# Interface replacements in a minibinder against a core-binding domain protein

The target was a core-binding (CB) domain-containing protein from Burkholderiaceae, possibly a single domain of the full protein. Its binding site was a largely helical surface, with nonpolar side chains bordered by polar and charged ones.

Target sequence: MGGSVETEMDRASFISRSKAEANTLEDIINRYIADVSPTQRSGADAIIRLRDTCRNTLAKLSVAALTPRAEAAYRDERLNEVKPATVIRELALLSAIINHARREWDINTPILSS

Starting binder, 68 residues in three helices: PFNFEEYSGNPFIQIFRDAFYYLIERGIISESEADSFISRLEQIVENGMDEEELERLIRELERRIDSN

The predicted pose of the binder on its target:
Amino acid sequence: MGGSVETEMDRASFISRSKAEANTLEDIINRYIADVSPTQRSGADAIIRLRDTCRNTLAKLSVAALTPRAEAAYRDERLNEVKPATVIRELALLSAIINHARREWDINTPILSS
Amino acid sequence: PFNFEEYSGNPFIQIFRDAFYYLIERGIISESEADSFISRLEQIVENGMDEEELERLIRELERRIDSN
């Protein structure tokens, strides 16, 4: 008998999509700055980078709208402004923030077609 | 050769691969080296942002880029 389990899985999936639609990338970055960055050895440097990222139009997208295409456009824009190693550092930080939001706050980016 | 399907759920990991492709095209690193760097980045991110390993990796990349 799996009706109750299936219903709970359906509800959890709906709640996860609702959170991704209700939160922008900027929202989860600001929460990460408040909750996580103070506990990190390099947190002050991360805050500076993250606030600069919040000025970018990528940060205005909801988490539900963070597609590989949108992220690739961000990467290409930044490669024209800073060194490649700096872009990789920025992407590592953003990736950590996305993973933290998924694991700790149940806010998920869209899954690729399949 | 990378498989995008293995990295579903975090689009920024997919973007690592694209950034390293830029370095491969310019001859700064080989595909084999890029695979190694990407694997290290994935571990850094998945295991709670290992700051020391990230700094080590970034310094290695900076050295390669500055040498070319």
């Amino acid at each position: 008998m799996g009706g109750s389990v299936e219903t709970e899985m359906d509800r959890a999936s709906f709640i996860s999509r609702s959170k991704a639609e209700a939160n922008t990338l900027e929202d989860i970055i600001n929460r990460y700055i408040a909750d996580v960055s103070p506990t990190q050895r390099s947190g002050a440097d991360a805050i500076i980078r993250l606030r600069d990222t919040c000025r970018n139009t990528l940060a205005k997208l909801s988490v539900a709208a963070l597609t590989p295409r949108a992220e690739a456009a961000y990467r290409d824009e930044r490669l024209n402004e800073v060194k490649p190693a700096t872009v990789i550092r920025e992407l590592a930080l953003l990736s950590a923030i996305i993973n933290h939001a998924r694991r700790e706050w149940d806010i998920n980016t869209p899954i690729l077609s399949s | 050769p990378f498989n995008f399907e293995e990295y579903s759920g975090n689009p920024f990991i997919q973007i690592f691969r694209d950034a390293f492709y830029y370095l491969i095209e310019r001859g700064i690193i080989s595909e084999s080296e890029a695979d190694s760097f990407i694997s290290r980045l994935e571990q850094i991110v998945e295991n709670g942002m290992d700051e020391e390993e990230l700094e080590r990796l970034i310094r290695e990349l900076e050295r390669r880029i500055d040498s070319n």

All contacts and outcomes described here were computed from predicted structures of the interface, not measured. Each design was built from, and compared with, the best one so far, called the working design.

## The first helix and the loop before it

The first design changed binder phenylalanine 16 to isoleucine, replacing a ring that lay against target Ala92 and Ser95. The replacement was predicted to be tolerated, with no real gain, and was not kept. Isoleucine touched target Leu91 and Ala92, suggesting that either nonpolar side chain could cover this patch.

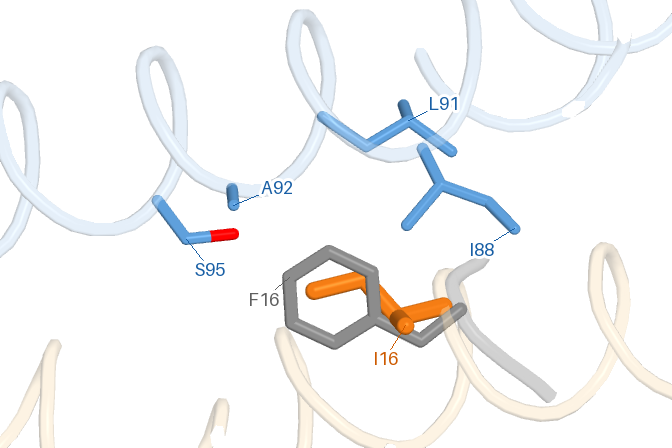
Phenylalanine 16 (gray, old) to isoleucine (orange, new), with target Ile88, Leu91, Ala92 and Ser95 in blue. Here and below, any dashes link polar atoms that lie close in one sampled model; a bond that most other predictions lack is treated as absent in the text.

Next came asparagine 10 to methionine, at a loop position that only grazed target Asn99. This design was expected to be a stronger binder and became the working design. Methionine merely brushed target Asn99 and Arg102, while binder Val45 gained a backbone hydrogen bond to that asparagine. The benefit may therefore have been indirect.

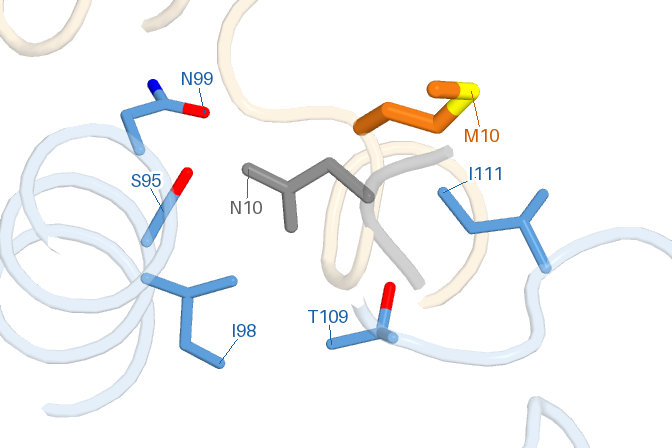
Asparagine 10 to methionine, with target Ser95, Ile98, Asn99, Thr109 and Ile111.

Four replacements were then combined in the first helix: glutamine 14 to arginine, isoleucine 15 to glutamine, aspartate 18 to glutamate and alanine 19 to threonine. Gln14 had no stable contact, Ile15 lay against target Glu71, Arg75 and Leu91, Asp18 formed a salt bridge with target Arg75, and Ala19 skimmed target Arg75 and Ile88. The set was predicted to be highly advantageous and was carried forward.

Arg14 now reached target Pro68, and Thr19 rested on target Ile88. Gln15 met target Glu71 and Ala72 and hydrogen-bonded to target Arg75, which Glu18 still touched without the salt bridge. Binder Pro11 also gained a backbone hydrogen bond to target Ser95. Broader coverage and a polar amide between charged neighbors may have helped, but no single replacement could be credited.

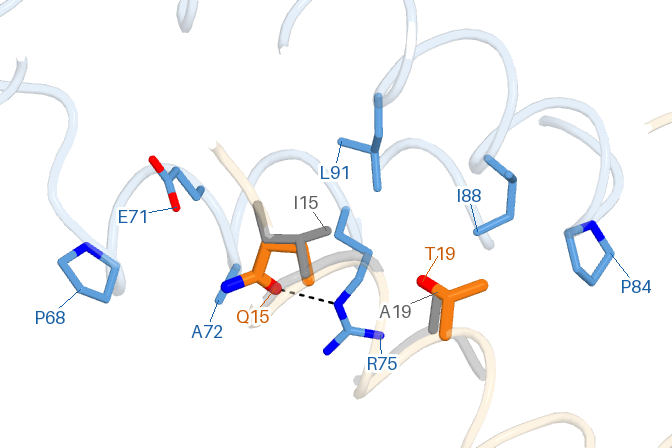
Isoleucine 15 to glutamine and alanine 19 to threonine, with target residues including Glu71, Ala72, Arg75 and Ile88.

## The loops and the third helix

One design combined proline 1 to tyrosine, proline 11 to isoleucine, methionine 49 to glutamine and leucine 61 to isoleucine. Pro1 had no lasting contact, whereas Pro11 sat against target Ser95, Ile98 and Asn99. Met49 covered target Ala92, Leu93 and Ala96, and Leu61 met target Ala85 and Ile88. The result was expected to be a much weaker binder and was set aside.

The binder shifted, with Ile11 now at target Pro68 and Gln49 hydrogen-bonding to target Ser95. Losing the rigid proline or placing an amide over a nonpolar patch could each have contributed.

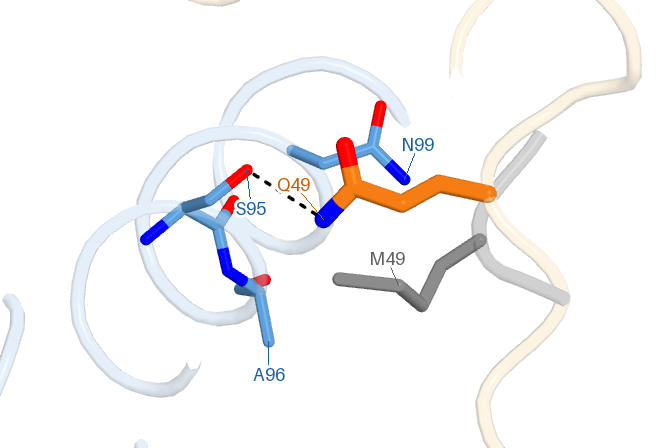
Methionine 49 to glutamine, with target Ser95, Ala96 and Asn99 and the old binder overlaid on the new pose.

Glutamate 62 to glutamine removed the charge from a third-helix residue resting on target Ala85. Predicted binding was essentially unchanged, and the working design stood. Glutamine made the same contact, so the charge appeared dispensable.

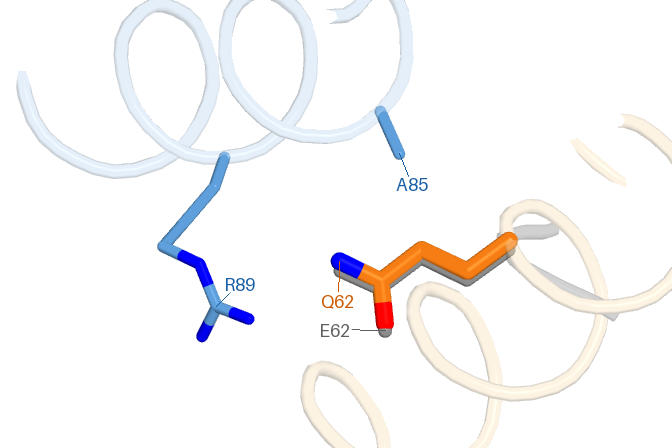
Glutamate 62 to glutamine, with target Ala85 and Arg89.

Leucine 57 to alanine shortened a side chain in the same helix that scarcely reached target Ile88. This was predicted to be severely damaging, and leucine was retained. Alanine made no stable target contact, and the binder's Pro11 and Phe16 both lost packing against target Ser95. Leucine probably supported the binder's own core, holding other residues in position.

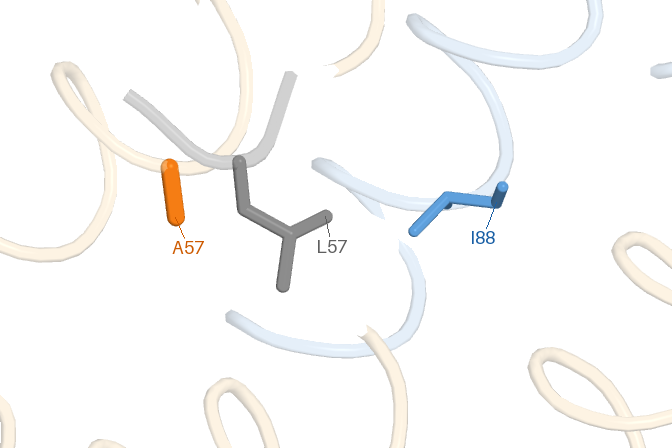
Leucine 57 to alanine, with target Ile88.

Glutamate 51 to methionine altered a residue that touched target Gln40 and hydrogen-bonded to target Ser42. The replacement was predicted to be tolerated but was not adopted. Methionine lay against target Ser42, Ala46 and Leu93, so new nonpolar contact may have offset the lost hydrogen bonds.

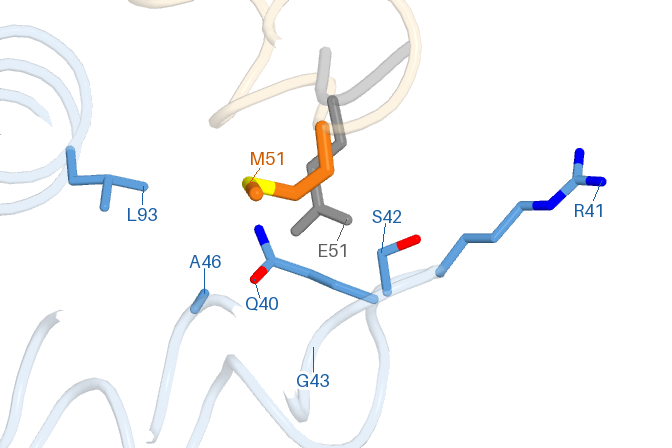
Glutamate 51 to methionine, with target Gln40 through Gly43, Ala46 and Leu93.

Another combination comprised proline 1 to leucine, proline 11 to threonine, glutamate 51 to glutamine and leucine 54 to tyrosine. Pro1 had no regular partner, Pro11 and Glu51 hydrogen-bonded to target Ser95 and Ser42 respectively, and Leu54 touched target Ala92. A much weaker binder was predicted, and the design was dropped.

In the shifted pose, Thr11 met target Pro68, Gln51 made only glancing contacts, and Tyr54 hydrogen-bonded to the backbone of target Ala92. Binder Phe12 lost target Glu71, Leu91 and Leu94. That loss of packing was a plausible cause, though it could not be assigned to one replacement.

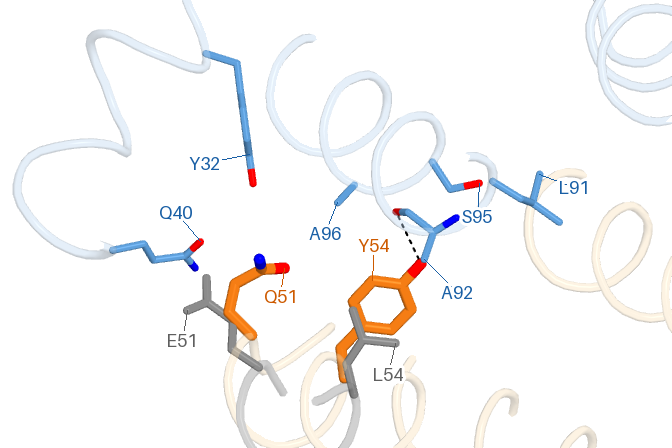
Glutamate 51 to glutamine and leucine 54 to tyrosine, near target Tyr32, Gln40, Ala92 and Ala96, with the old binder overlaid on the new pose.

Methionine 49 to leucine changed the loop residue covering target Ala92, Leu93 and Ala96. It was predicted to be advantageous and entered the working design. Leucine itself touched only target Ala96, but binder Val45 regained target Ala92 and binder Gln15 reached target Leu91. The shorter, less flexible side chain may have let the surrounding surface settle more closely.

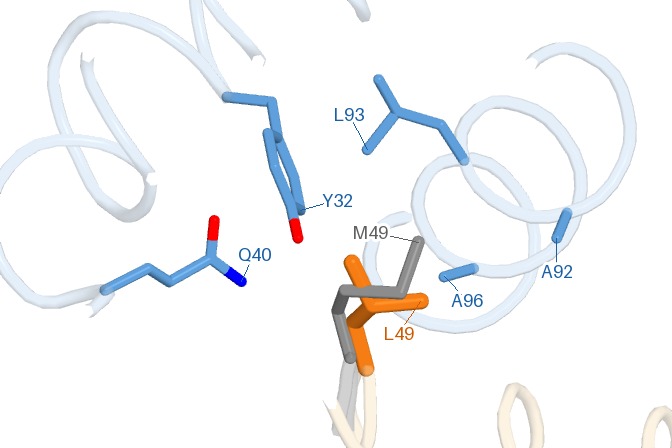
Methionine 49 to leucine, with target Tyr32, Gln40, Ala92, Leu93 and Ala96.

## In and around the first helix

The following design restored four starting residues: arginine 14 to glutamine, glutamine 15 to isoleucine, glutamate 18 to aspartate and leucine 49 to methionine. On the target, the outgoing residues touched, in order, Pro68; Glu71, Ala72 and Leu91; Arg75; and Ala96. The design was expected to be a far weaker binder and was not kept.

Gln14 lost target Pro68, while Asp18 recovered its salt bridge to target Arg75 and Met49 its wider contacts. These evidently did not compensate. Because binder Thr19 remained, it seemed insufficient by itself to sustain the earlier gains.

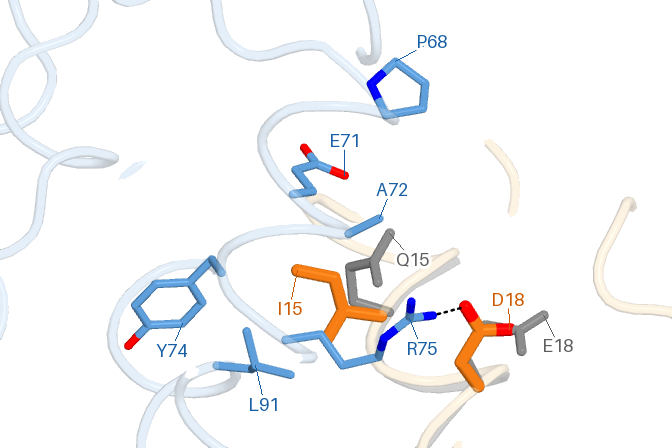
Glutamine 15 to isoleucine and glutamate 18 to aspartate, with target residues including Glu71, Ala72, Arg75 and Leu91.

Isoleucine 13 to glycine removed a side chain with no consistent target contact. The change was predicted to be very damaging and was discarded. Glycine made no contact either, but its neighbors Phe12, Arg14 and Gln15 lost target Ser95, Pro68 and Leu91 respectively. Glycine favors helices poorly and offers no side chain for internal packing, so it probably loosened this segment.

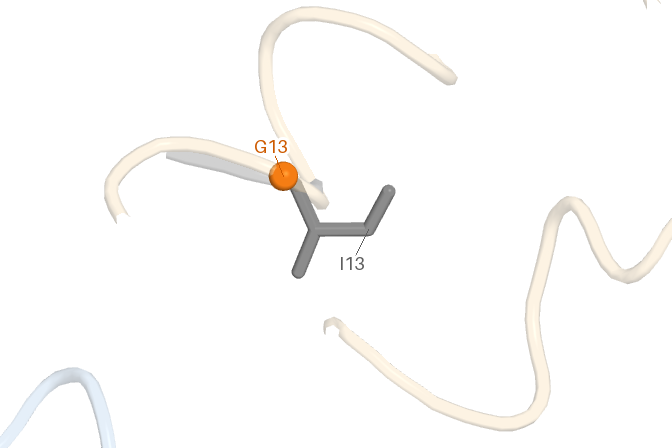
Isoleucine 13 to glycine, with no target residue near enough to be drawn.

Serine 8 to histidine, phenylalanine 12 to tryptophan, phenylalanine 20 to tyrosine and glutamate 62 to tryptophan were introduced together. Ser8 had no stable contact, while Phe12 nestled among target Leu58, Glu71, Leu91, Leu94, Ser95 and Ile98. Phe20 met target Ile88, and Glu62 grazed target Ala85 and Arg89. This design was expected to be a much weaker binder and was rejected.

It could not be placed reliably on the target, so no new contacts could be read. Tryptophan may have been too large for the pocket around binder Phe12, but that replacement was not tested alone.

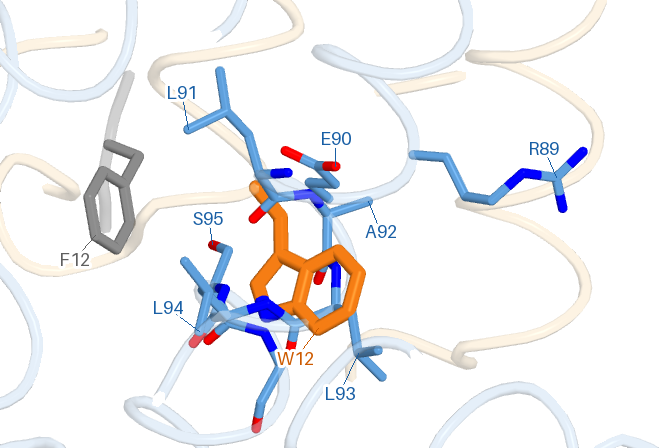
Phenylalanine 12 to tryptophan, overlaid on the earlier design's pose, with target Arg89 through Ala96.

Proline 11 to threonine was then made alone, replacing the residue that hydrogen-bonded through its backbone to target Ser95 and touched target Ile98 and Asn99. It was predicted to be damaging, so proline stayed. The binder moved, Thr11 met target Glu71 instead, and binder Arg14 and Glu18 lost their partners. Proline likely fixed the loop's shape, consistent with the shifted pose in every design that replaced it.

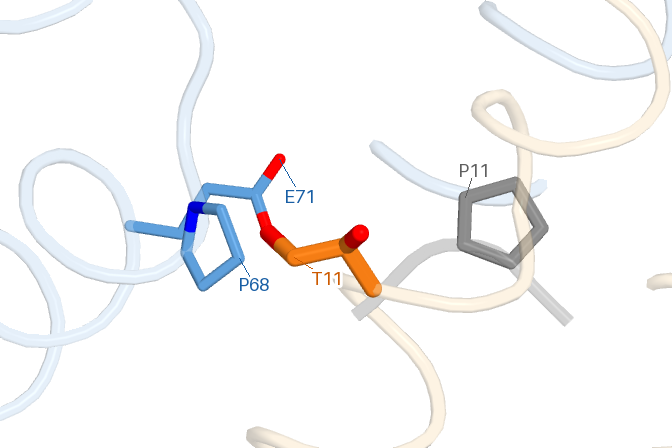
Proline 11 to threonine, with target Pro68 and Glu71 and the old binder overlaid on the new pose.

## Along the target's central helix and the periphery

Leucine 49 to alanine trimmed the binder side chain lying on target Ala96. A far weaker binder was expected, and leucine remained. Alanine still touched target Ala96, but binder Val45 lost target Ala92, and binder Arg14 and Ile58 also lost contacts. With leucine favored over both alanine and methionine, the position seemed to need nonpolar bulk of a particular shape.

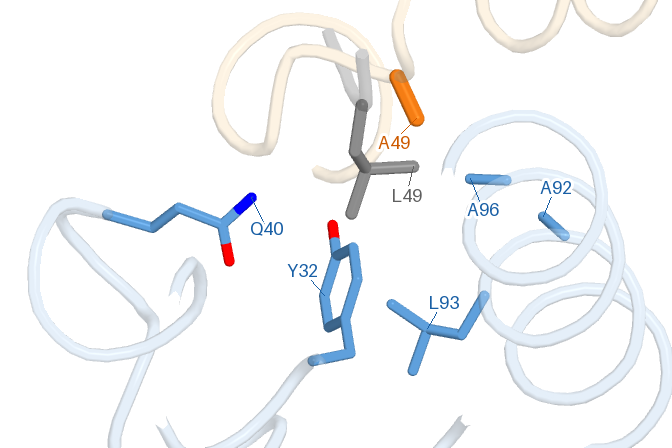
Leucine 49 to alanine, with target Tyr32, Gln40, Ala92, Leu93 and Ala96.

Tyrosine 22 to leucine replaced a first-helix ring resting on target Pro84. This was predicted to be tolerated, leaving the working design as it was. Leucine only brushed target Leu79, suggesting that the ring's contact contributed little.

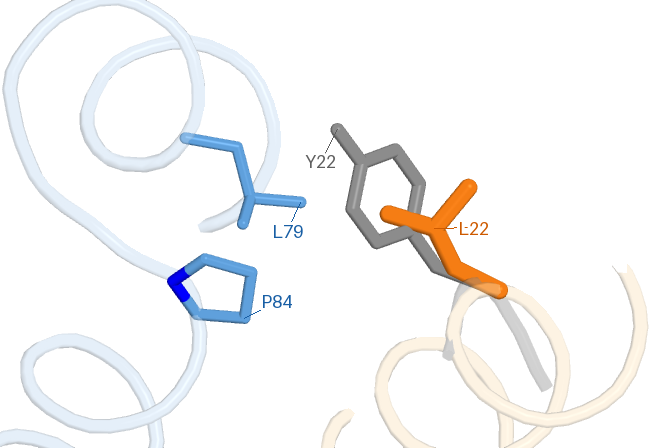
Tyrosine 22 to leucine, with target Leu79 and Pro84.

In the second helix, valine 45 to glutamine changed a residue that fitted against target Ala92, Ser95 and Ala96 and made a backbone hydrogen bond to target Asn99. The replacement was predicted to be strongly damaging and was not retained. Glutamine hydrogen-bonded to target Ser95 and Asn99 but lost valine's packing. The alanine-lined surface probably suited a compact nonpolar group better than a long polar one.

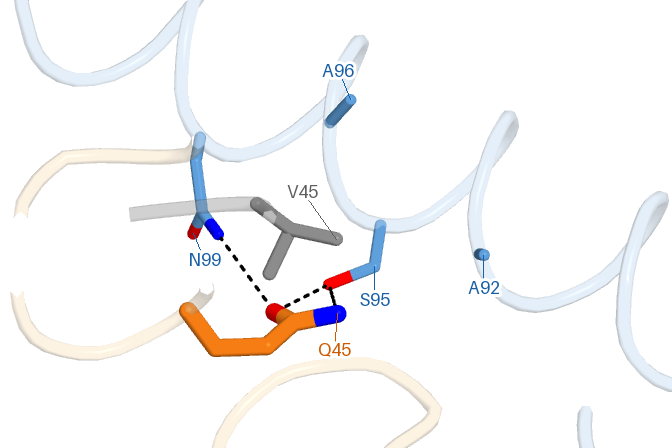
Valine 45 to glutamine, with target Ala92, Ser95, Ala96 and Asn99.

Tyrosine 7 to phenylalanine removed a hydroxyl from a loop residue with no persistent target contact. The effect was predicted to be neutral, and tyrosine was kept. Phenylalanine likewise stayed clear of the target, so the hydroxyl appeared unimportant to the interface.

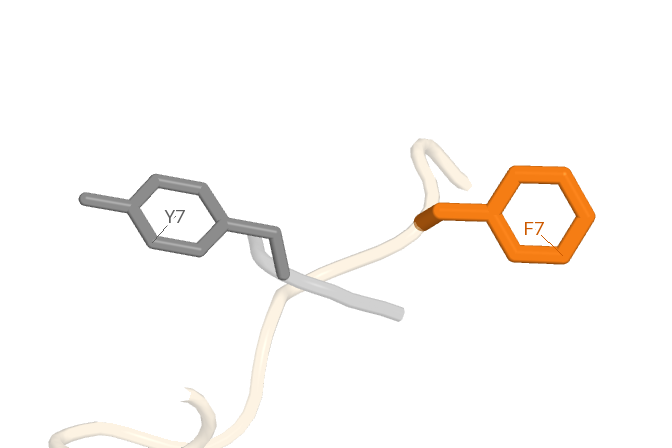
Tyrosine 7 to phenylalanine, with the old binder overlaid on the new pose and no target residue near enough to be drawn.

## The whole interface

The best design carried asparagine 10 to methionine, glutamine 14 to arginine, isoleucine 15 to glutamine, aspartate 18 to glutamate, alanine 19 to threonine and methionine 49 to leucine. Its interface was modelled with confidence, and it was expected to be a much stronger binder than the starting design.

Final binder: PFNFEEYSGMPFIRQFRETFYYLIERGIISESEADSFISRLEQIVENGLDEEELERLIRELERRIDSN

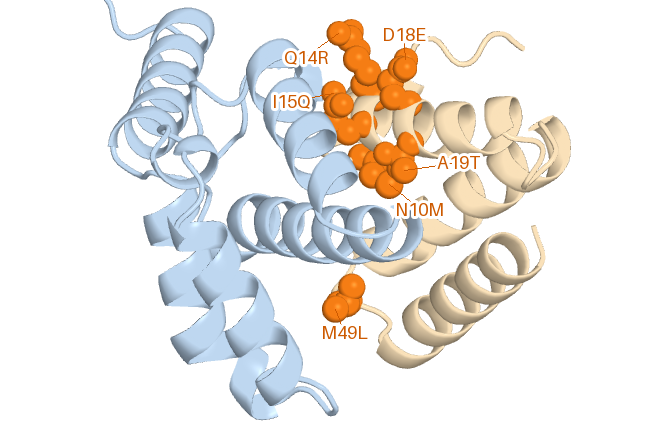
The final complex, with the target pale blue, the binder pale orange and side chains that differ from the start as orange spheres.

The predictions favored nonpolar coverage of the target helix running from Pro84 past Asn99. On the binder, this meant a rigid Pro11 by target Ser95, a compact Val45 over target Ala92 and Ala96, and a medium-sized Leu49 beside it. Phe12 filled the pocket at target Leu91, Leu94 and Ile98, though it was never varied alone. Toward target Pro68, Glu71, Arg75 and Ile88, the binder's Arg14, Gln15, Glu18 and Thr19 were favored as a group. Met10 was also preferred, despite little direct contact.

Binder positions 7, 16, 22, 51 and 62 each accepted the single replacement tried. The predictions argued against replacing Pro11, putting a long polar side chain at position 45, shrinking Leu49, or enlarging several interface residues at once. They also favored keeping Ile13 and Leu57, which made little or no target contact but probably maintained the binder's shape.